Mutations in a minibinder against an Alicyclobacillus cupredoxin domain-containing protein

The starting design was an 85-residue minibinder, modelled with its fourth strand lying along a strand of its target, a cupredoxin domain-containing protein from Alicyclobacillus. All structures and binding outcomes here were computed predictions, and none was measured.

Target sequence: MALLFTAFLATLPYGLSTPAQPPASVSTTPPASVSTTPPASVSTTQSQPSASSATTTGHTVTYQIVTNEIKAQQADGSTVEVYRFDPSVFVVRQGDQVRLQIRGLKGHDHPVLLEGYHLHAVIHRNQTTTLSFQANKVGTYRLICTTHADAAHEGPMEAYLVVLP

Starting design: MKKKTEYYGNYKVTYDKGVLILERLSPGETDALIVLDEEYLSKYPNGEIDYDELYQFAKDNFLLTDKEIDKAAKLAIEVRKKILQ

Predicted complex (target, then binder):
């Protein structure tokens, strides 16, 4: 049970602080105050249930990702096989503590690189491999499996980290 | 240079194709704790990585506690030296 930084929000049941809060509102937040009736000016999400400790300073964003495989037959009878990550886009804000929990569901091992952040890992078959880092650089950065980098190699097996200001 | 792998308890350090990866293992899970790519390692061609510089690099780039960084950095330095011997 390595570093499972499932949302420290977690704790308020985290890891799944999903956007949790649904497209709408509210956060998470537990027991009491709930927010139940907002007709007025209610409750906002707090935000961040996760941050109850005085030393907690950033949002933790966790994505649970699988390796996946699609096979399709083309009009000329040939088969195309592509590996991918699902989901394949991760949006965070600068300063977020990011955890990418990637389950090696399809394929063998996948050596991956998050370009720009210089993060390398091997996603091992039938394991969850976690990459944990602080998103301190704004921009769009590609996560790619280096053995499936293009169509000739059952790729491109790629996803994108988008870091907003 | 050939792939090299070393194990230290539940830690695994692998050097392959110019990249050193330190991983912590547990049942069904792997955490990639520190990654040193060829650009980083080329700053230390004799393999003598400076601990204080690596500590700060790890603190800036990976989500580790100070204790985790201390252990991981020491292991990475040790393995890098072995690889060049």
């Amino acid at each position: 049970m390595a570093l499972l930084f499932t949302a420290f929000l977690a704790t308020l049941p985290y890891g799944l602080s999903t956007p949790a809060q649904p497209p709408a509102s509210v956060s998470t937040t537990p027991p009491a105050s709930v927010s139940t009736t907002p007709p007025a000016s209610v409750s906002t999400t707090q935000s961040q249930p996760s941050a109850s400790s005085a030393t907690t300073t950033g949002h933790t964003v966790t994505y649970q990702i699988v390796t996946n495989e699609i096979k399709a037959q083309q009009a000329d009878g040939s088969t195309v096989e592509v590996y991918r990550f699902d989901p394949s886009v991760f949006v965070v804000r600068q300063g977020d503590q990011v955890r990418l929990q990637i389950r090696g569901l399809k394929g063998h091992d996948h050596p991956v690189l998050l370009e720009g952040y210089h993060l390398h890992a091997v996603i091992h078959r039938n394991q969850t491999t976690t990459l944990s880092f602080q998103a301190n650089k704004v921009g769009t950065y590609r996560l790619i499996c280096t053995t499936h980098a293009d169509a000739a190699h059952e790729g491109p097996m790629e996803a994108y980290l988008v870091v907003l200001p | 240079m050939k792939k090299k792998t070393e194990y230290y308890g539940n830690y695994k350090v692998t050097y392959d194709k110019g990249v050193l990866i330190l991983e912590r293992l547990s049942p069904g899970e792997t955490d990639a704790l520190i990654v040193l790519d060829e650009e980083y390692l080329s700053k230390y061609p004799n393999g003598e990585i400076d601990y204080d510089e690596l500590y700060q690099f790890a603190k800036d780039n990976f989500l580790l506690t100070d204790k985790e960084i201390d252990k991981a950095a020491k292991l990475a330095i040790e393995v890098r030296k072995k690889i060049l011997q």

Binder residues Gly28, Thr30 and Ala32 paired with target Thr128 and Thr130 through backbone hydrogen bonds. The binder's Val19, Ile21 and Val35 gathered around target His120, and its Asp37 hydrogen-bonded to target His118. From a binder loop, Phe62 rested against target Leu119, while Leu63 reached the patch around target Phe133.

The first variant carried T30D. Besides pairing through its backbone, binder Thr30 touched target His124 and Thr129 and hydrogen-bonded to Gln127. The mutation was expected to reduce affinity, so the starting design remained the running best. The variant could not be placed reliably on the target, leaving its contacts unknown. One possible cost was the negative charge, since a carboxylate is hard to strip of water at an interface.

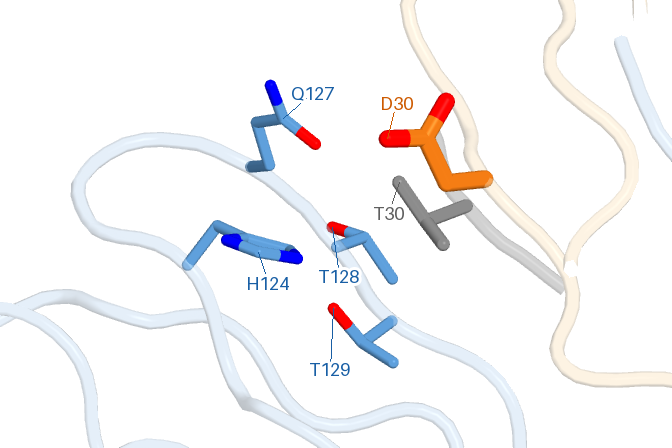
T30D laid onto the earlier design's pose, with the old side chain gray, the new one orange, and target His124, Gln127, Thr128 and Thr129 blue. In every panel, a dashed line is a polar contact in that particular model; some don't hold up in repeat predictions, and the text doesn't count them.

L63V shortened the binder's loop leucine, which lay against target Gln97, Ser132, Phe133 and Gln134. The calculation strongly favored this variant, and it became the running best. Val63 kept the contacts with Gln97, Ser132 and Phe133 but gave up Gln134. The binder shifted, and its Lys59, Asp60 and Asn61 gained backbone hydrogen bonds to that same target glutamine. The smaller side chain probably let the end of the second helix settle closer to the target.

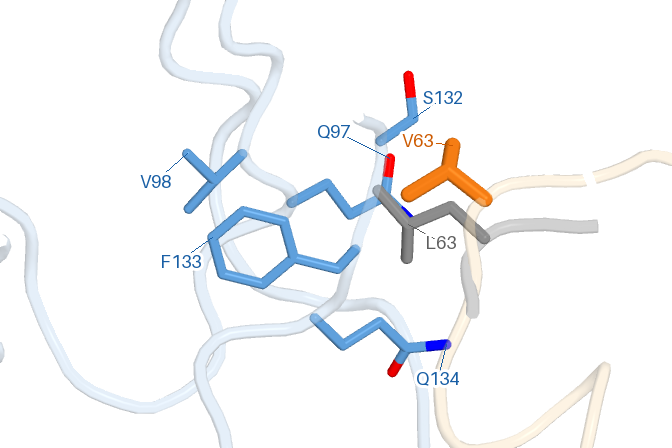
L63V with target Gln97, Val98, Ser132, Phe133 and Gln134.

On that background, V79G removed a side chain from the binder's third helix, where Val79 had no lasting contact with the target. It was expected to enhance affinity greatly and was carried forward with L63V. Gly79 made no steady contact either, although the pose shifted and binder Thr30 lost its packing against target Thr129. The contacts did not explain the gain. Glycine usually destabilizes a helix, so any benefit was presumably indirect, perhaps through a change in the binder's own packing.

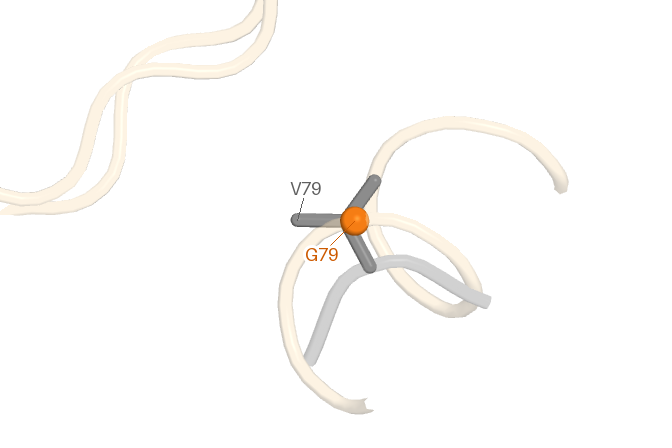
V79G, with no target residue near enough to be drawn.

A32V enlarged a residue in the binder's fourth strand, where alanine had offered only backbone pairing with target Thr130. Favored by the calculation, the mutation joined L63V and V79G in the running best. Val32 kept the pairing and added contact with target Leu131, while binder Thr30 again touched target Thr129. Valine is branched at its beta carbon and suits strands, so it may have both steadied the pairing and covered nonpolar surface beyond alanine's reach.

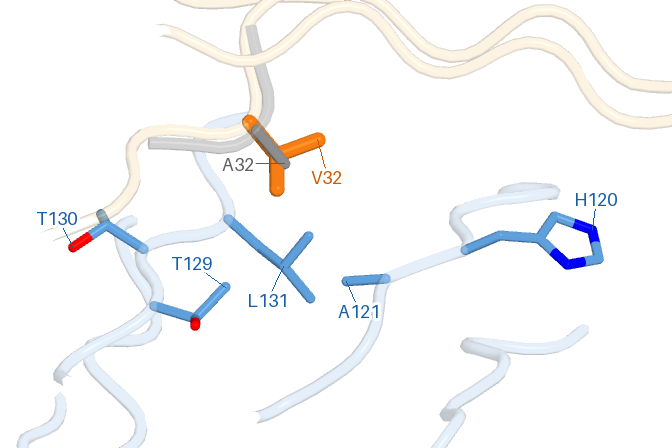
A32V with target His120, Ala121, Thr129, Thr130 and Leu131.

In the binder's second strand, K12L replaced a lysine that only grazed target His124. This variant was expected to reduce affinity sharply and was set aside. No dependable bound structure emerged, and so faint an original contact hardly accounted for the loss. The lysine's charge may have mattered, or an exposed leucine may have suited the binder's fold poorly.

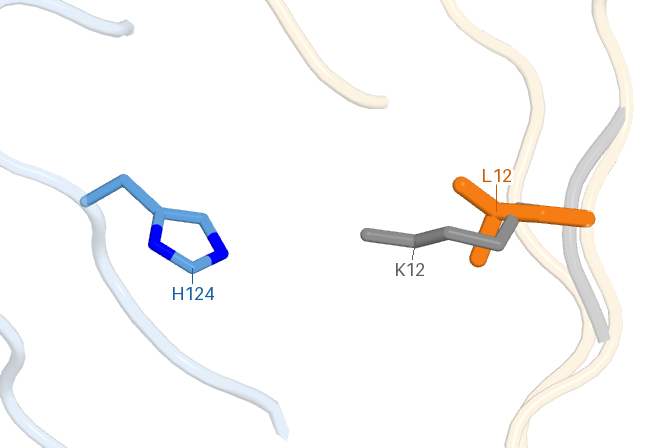
K12L laid onto the earlier design's pose, with target His124.

K59I changed a lysine in the binder's second helix that made a backbone hydrogen bond to target Gln134. Predicted affinity was about the same, and the running best stood. Ile59 made the same bond, which suggested that the main chain mattered more here than the side chain.

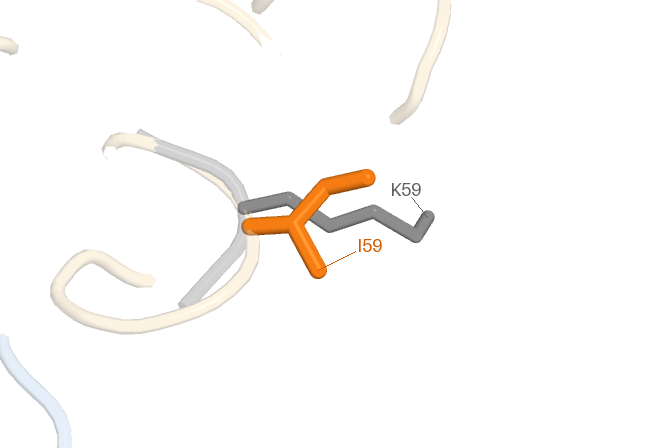
K59I, with no target residue close enough to appear.

T30S removed a methyl group from binder Thr30, which in the running best hydrogen-bonded to target Gln127, touched Thr129 and paired with Thr128 and Thr130. The calculation neither favored nor disfavored it, and threonine stayed. Ser30 retained only the backbone pairing, so the other contacts apparently contributed little.

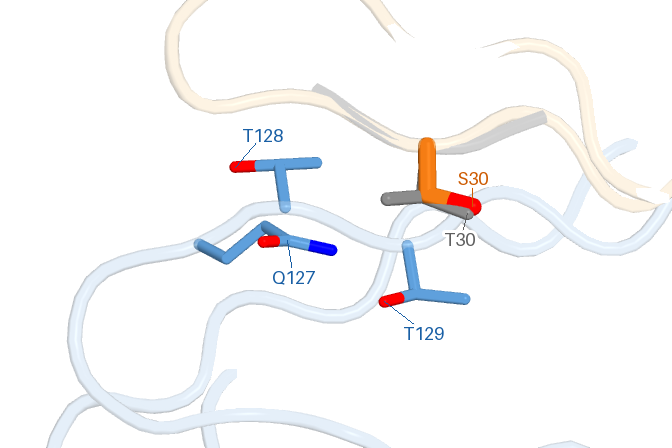
T30S with target Gln127, Thr128 and Thr129.

T30N put an amide in place of the same threonine, beside target Gln127 and Thr129. Affinity was expected to remain much as it was, and the mutation was not kept. Asn30 preserved threonine's contacts and added a hydrogen bond to target Thr129, while binder Asp37 lost its packing against target His118. These changes may have offset each other, or the new bond may simply have replaced one to water.

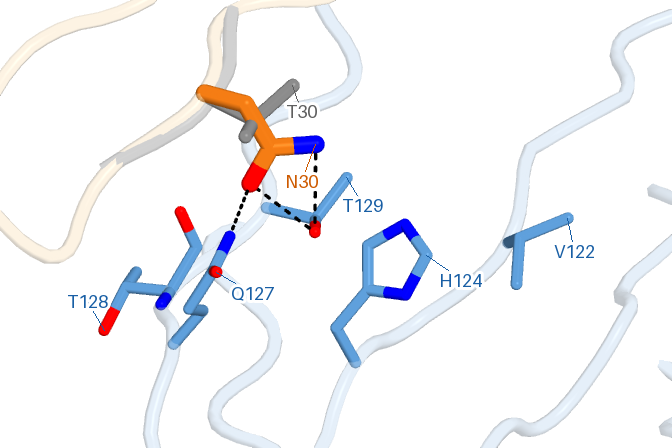
T30N with target Val122, His124, Gln127, Thr128 and Thr129.

F62Y added a hydroxyl to binder Phe62, which leaned on target Leu119 and by now also made a backbone hydrogen bond to Gln134. The calculation showed no real preference, leaving phenylalanine in place. Tyr62 kept both interactions. The shared aromatic ring probably did the packing, and the hydroxyl found no new partner on the target.

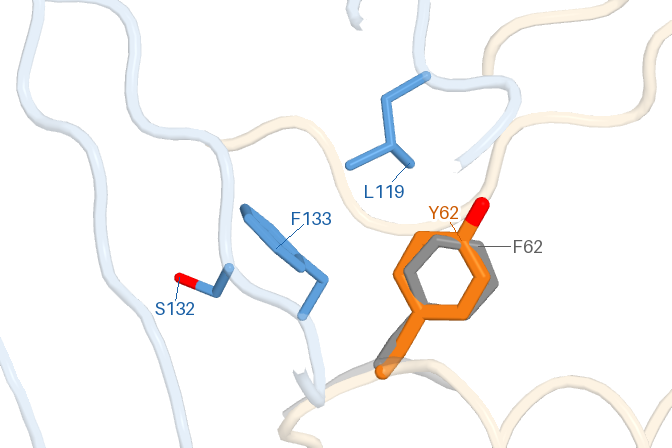
F62Y with target Leu119, Ser132 and Phe133.

At the end of the binder's second helix, N61S shortened an asparagine whose backbone was hydrogen-bonded to that of target Gln134. The variant came out level with the running best in predicted affinity and was not adopted. Ser61 held the same bond, which needed no side-chain atoms.

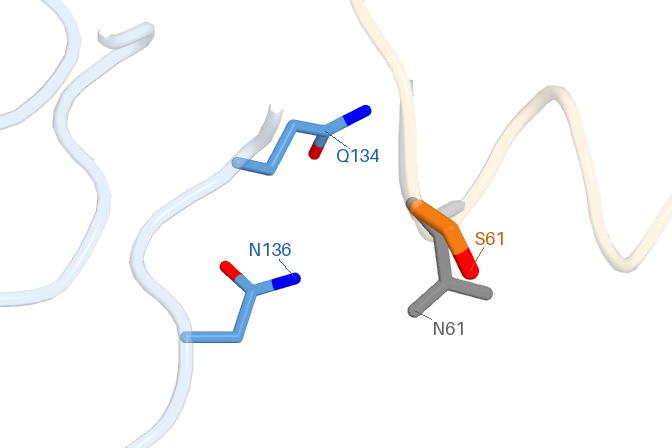
N61S with target Gln134 and Asn136.

N61Q instead lengthened that binder asparagine, the backbone partner of target Gln134, by a methylene group. No appreciable change in affinity was expected, so Asn61 remained. The backbone bond persisted with glutamine. Taken with serine, this suggested that the length of a polar side chain mattered little here.

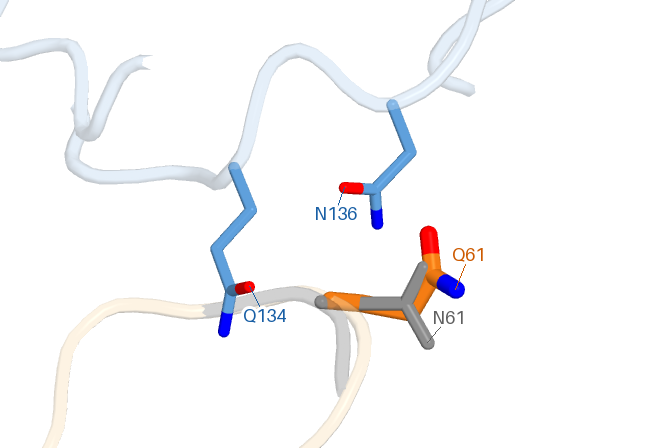
N61Q with target Gln134 and Asn136.

T30I kept the branching of binder Thr30 but made the side chain nonpolar, where threonine had hydrogen-bonded to target Gln127 and touched Thr129. It was neither favored nor disfavored, and the running best was unchanged. Ile30 packed against both residues and maintained the strand pairing, while binder Glu29 gained a backbone hydrogen bond to target Gln127. With serine, asparagine and isoleucine all tolerated, aspartate's charge looked a likelier cause of its penalty than its size or the missing hydroxyl.

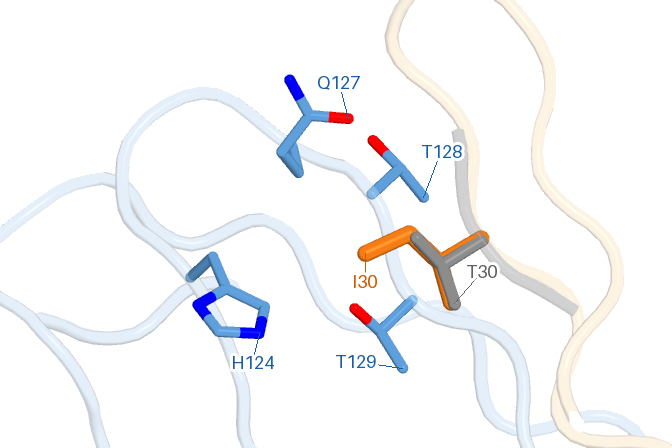
T30I with target His124, Gln127, Thr128 and Thr129.

D60T removed a charge from the binder's second helix, where Asp60 now made its backbone hydrogen bond to target Asn136. Computed affinity stayed about level, and aspartate was retained. Thr60 made backbone hydrogen bonds to both target Gln134 and Asn136. The extra bond may have added little because neighboring binder residues already held Gln134.

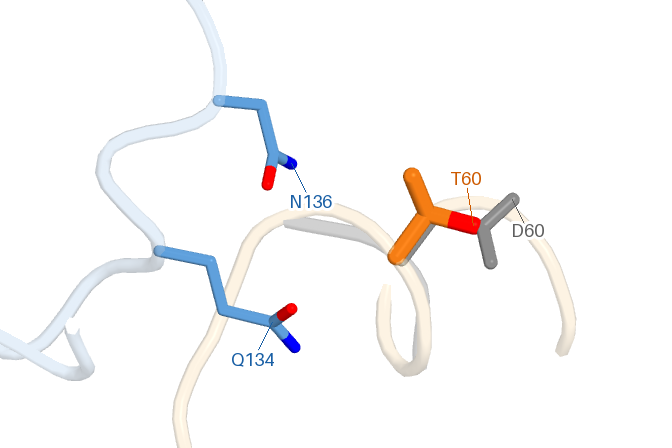
D60T with target Gln134 and Asn136.

G28S gave a side chain to the binder's loop glycine, which paired through its backbone with target Thr128. The calculation treated the two designs as roughly equal, so glycine stayed. Ser28 kept the pairing, binder Pro27 gained a backbone hydrogen bond to target Gln127, and binder Asp37 lost its hydrogen bond to target His118. The loop seemed to have room for serine, with gain and loss perhaps cancelling.

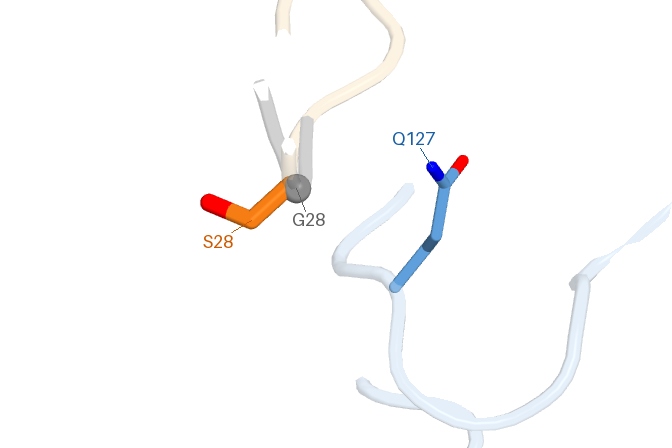
G28S with target Gln127.

S26G removed the side chain of a serine in the binder's third strand that had no persistent contact with the target. The variant was disfavored by the calculation and was dropped. Gly26 also lacked a steady contact, so the interface offered no explanation. Glycine may have loosened the strand leading into the loop that carried binder Gly28.

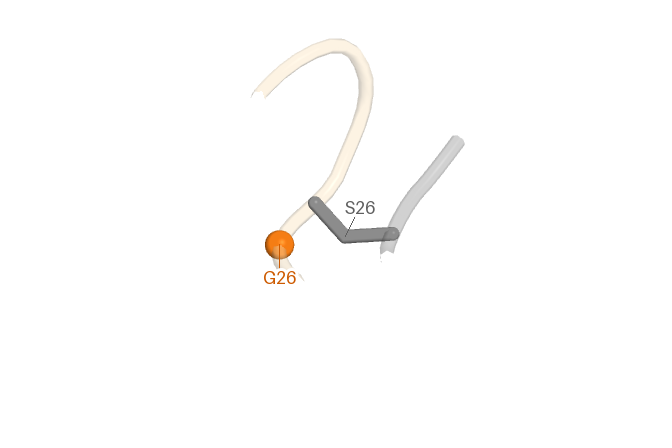
S26G, with no target residue within drawing range.

The best design overall combined L63V/V79G/A32V. It was expected to enhance affinity greatly over the start, and its interface was predicted with confidence.

Final design: MKKKTEYYGNYKVTYDKGVLILERLSPGETDVLIVLDEEYLSKYPNGEIDYDELYQFAKDNFVLTDKEIDKAAKLAIEGRKKILQ

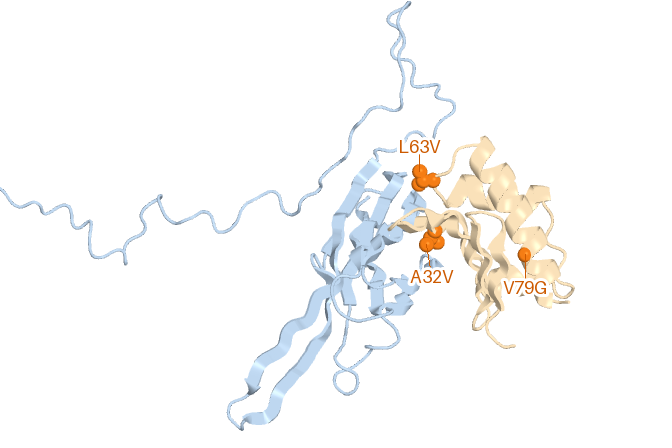
The whole final complex, with the target pale blue, the binder pale orange, and the side chains changed by A32V/L63V/V79G as orange spheres.

For this target, the predictions favored a binder anchored by backbone hydrogen bonds in two places: binder positions 28, 30 and 32 along target Thr128 and Thr130, and binder positions 59 to 62 against target Gln134 and Asn136. Nonpolar side chains filled in around these anchors. Valine was preferred to alanine at binder position 32, against target Leu131, and to leucine at position 63, against target Gln97, Ser132 and Phe133. Either phenylalanine or tyrosine served at binder position 62, against target Leu119. Binder Val19, Ile21 and Val35 around target His120, and binder Asp37 at target His118, also formed part of the interface but were never varied.

Binder position 30 accepted each uncharged side chain tried, and the mutations at 28, 59, 60 and 61 made little difference, even when they added a hydrogen bond. The predictions argued against aspartate at 30, leucine at 12 and glycine at 26. They strongly favored glycine at 79, for reasons the contacts did not reveal, so positions away from the interface also deserved attention.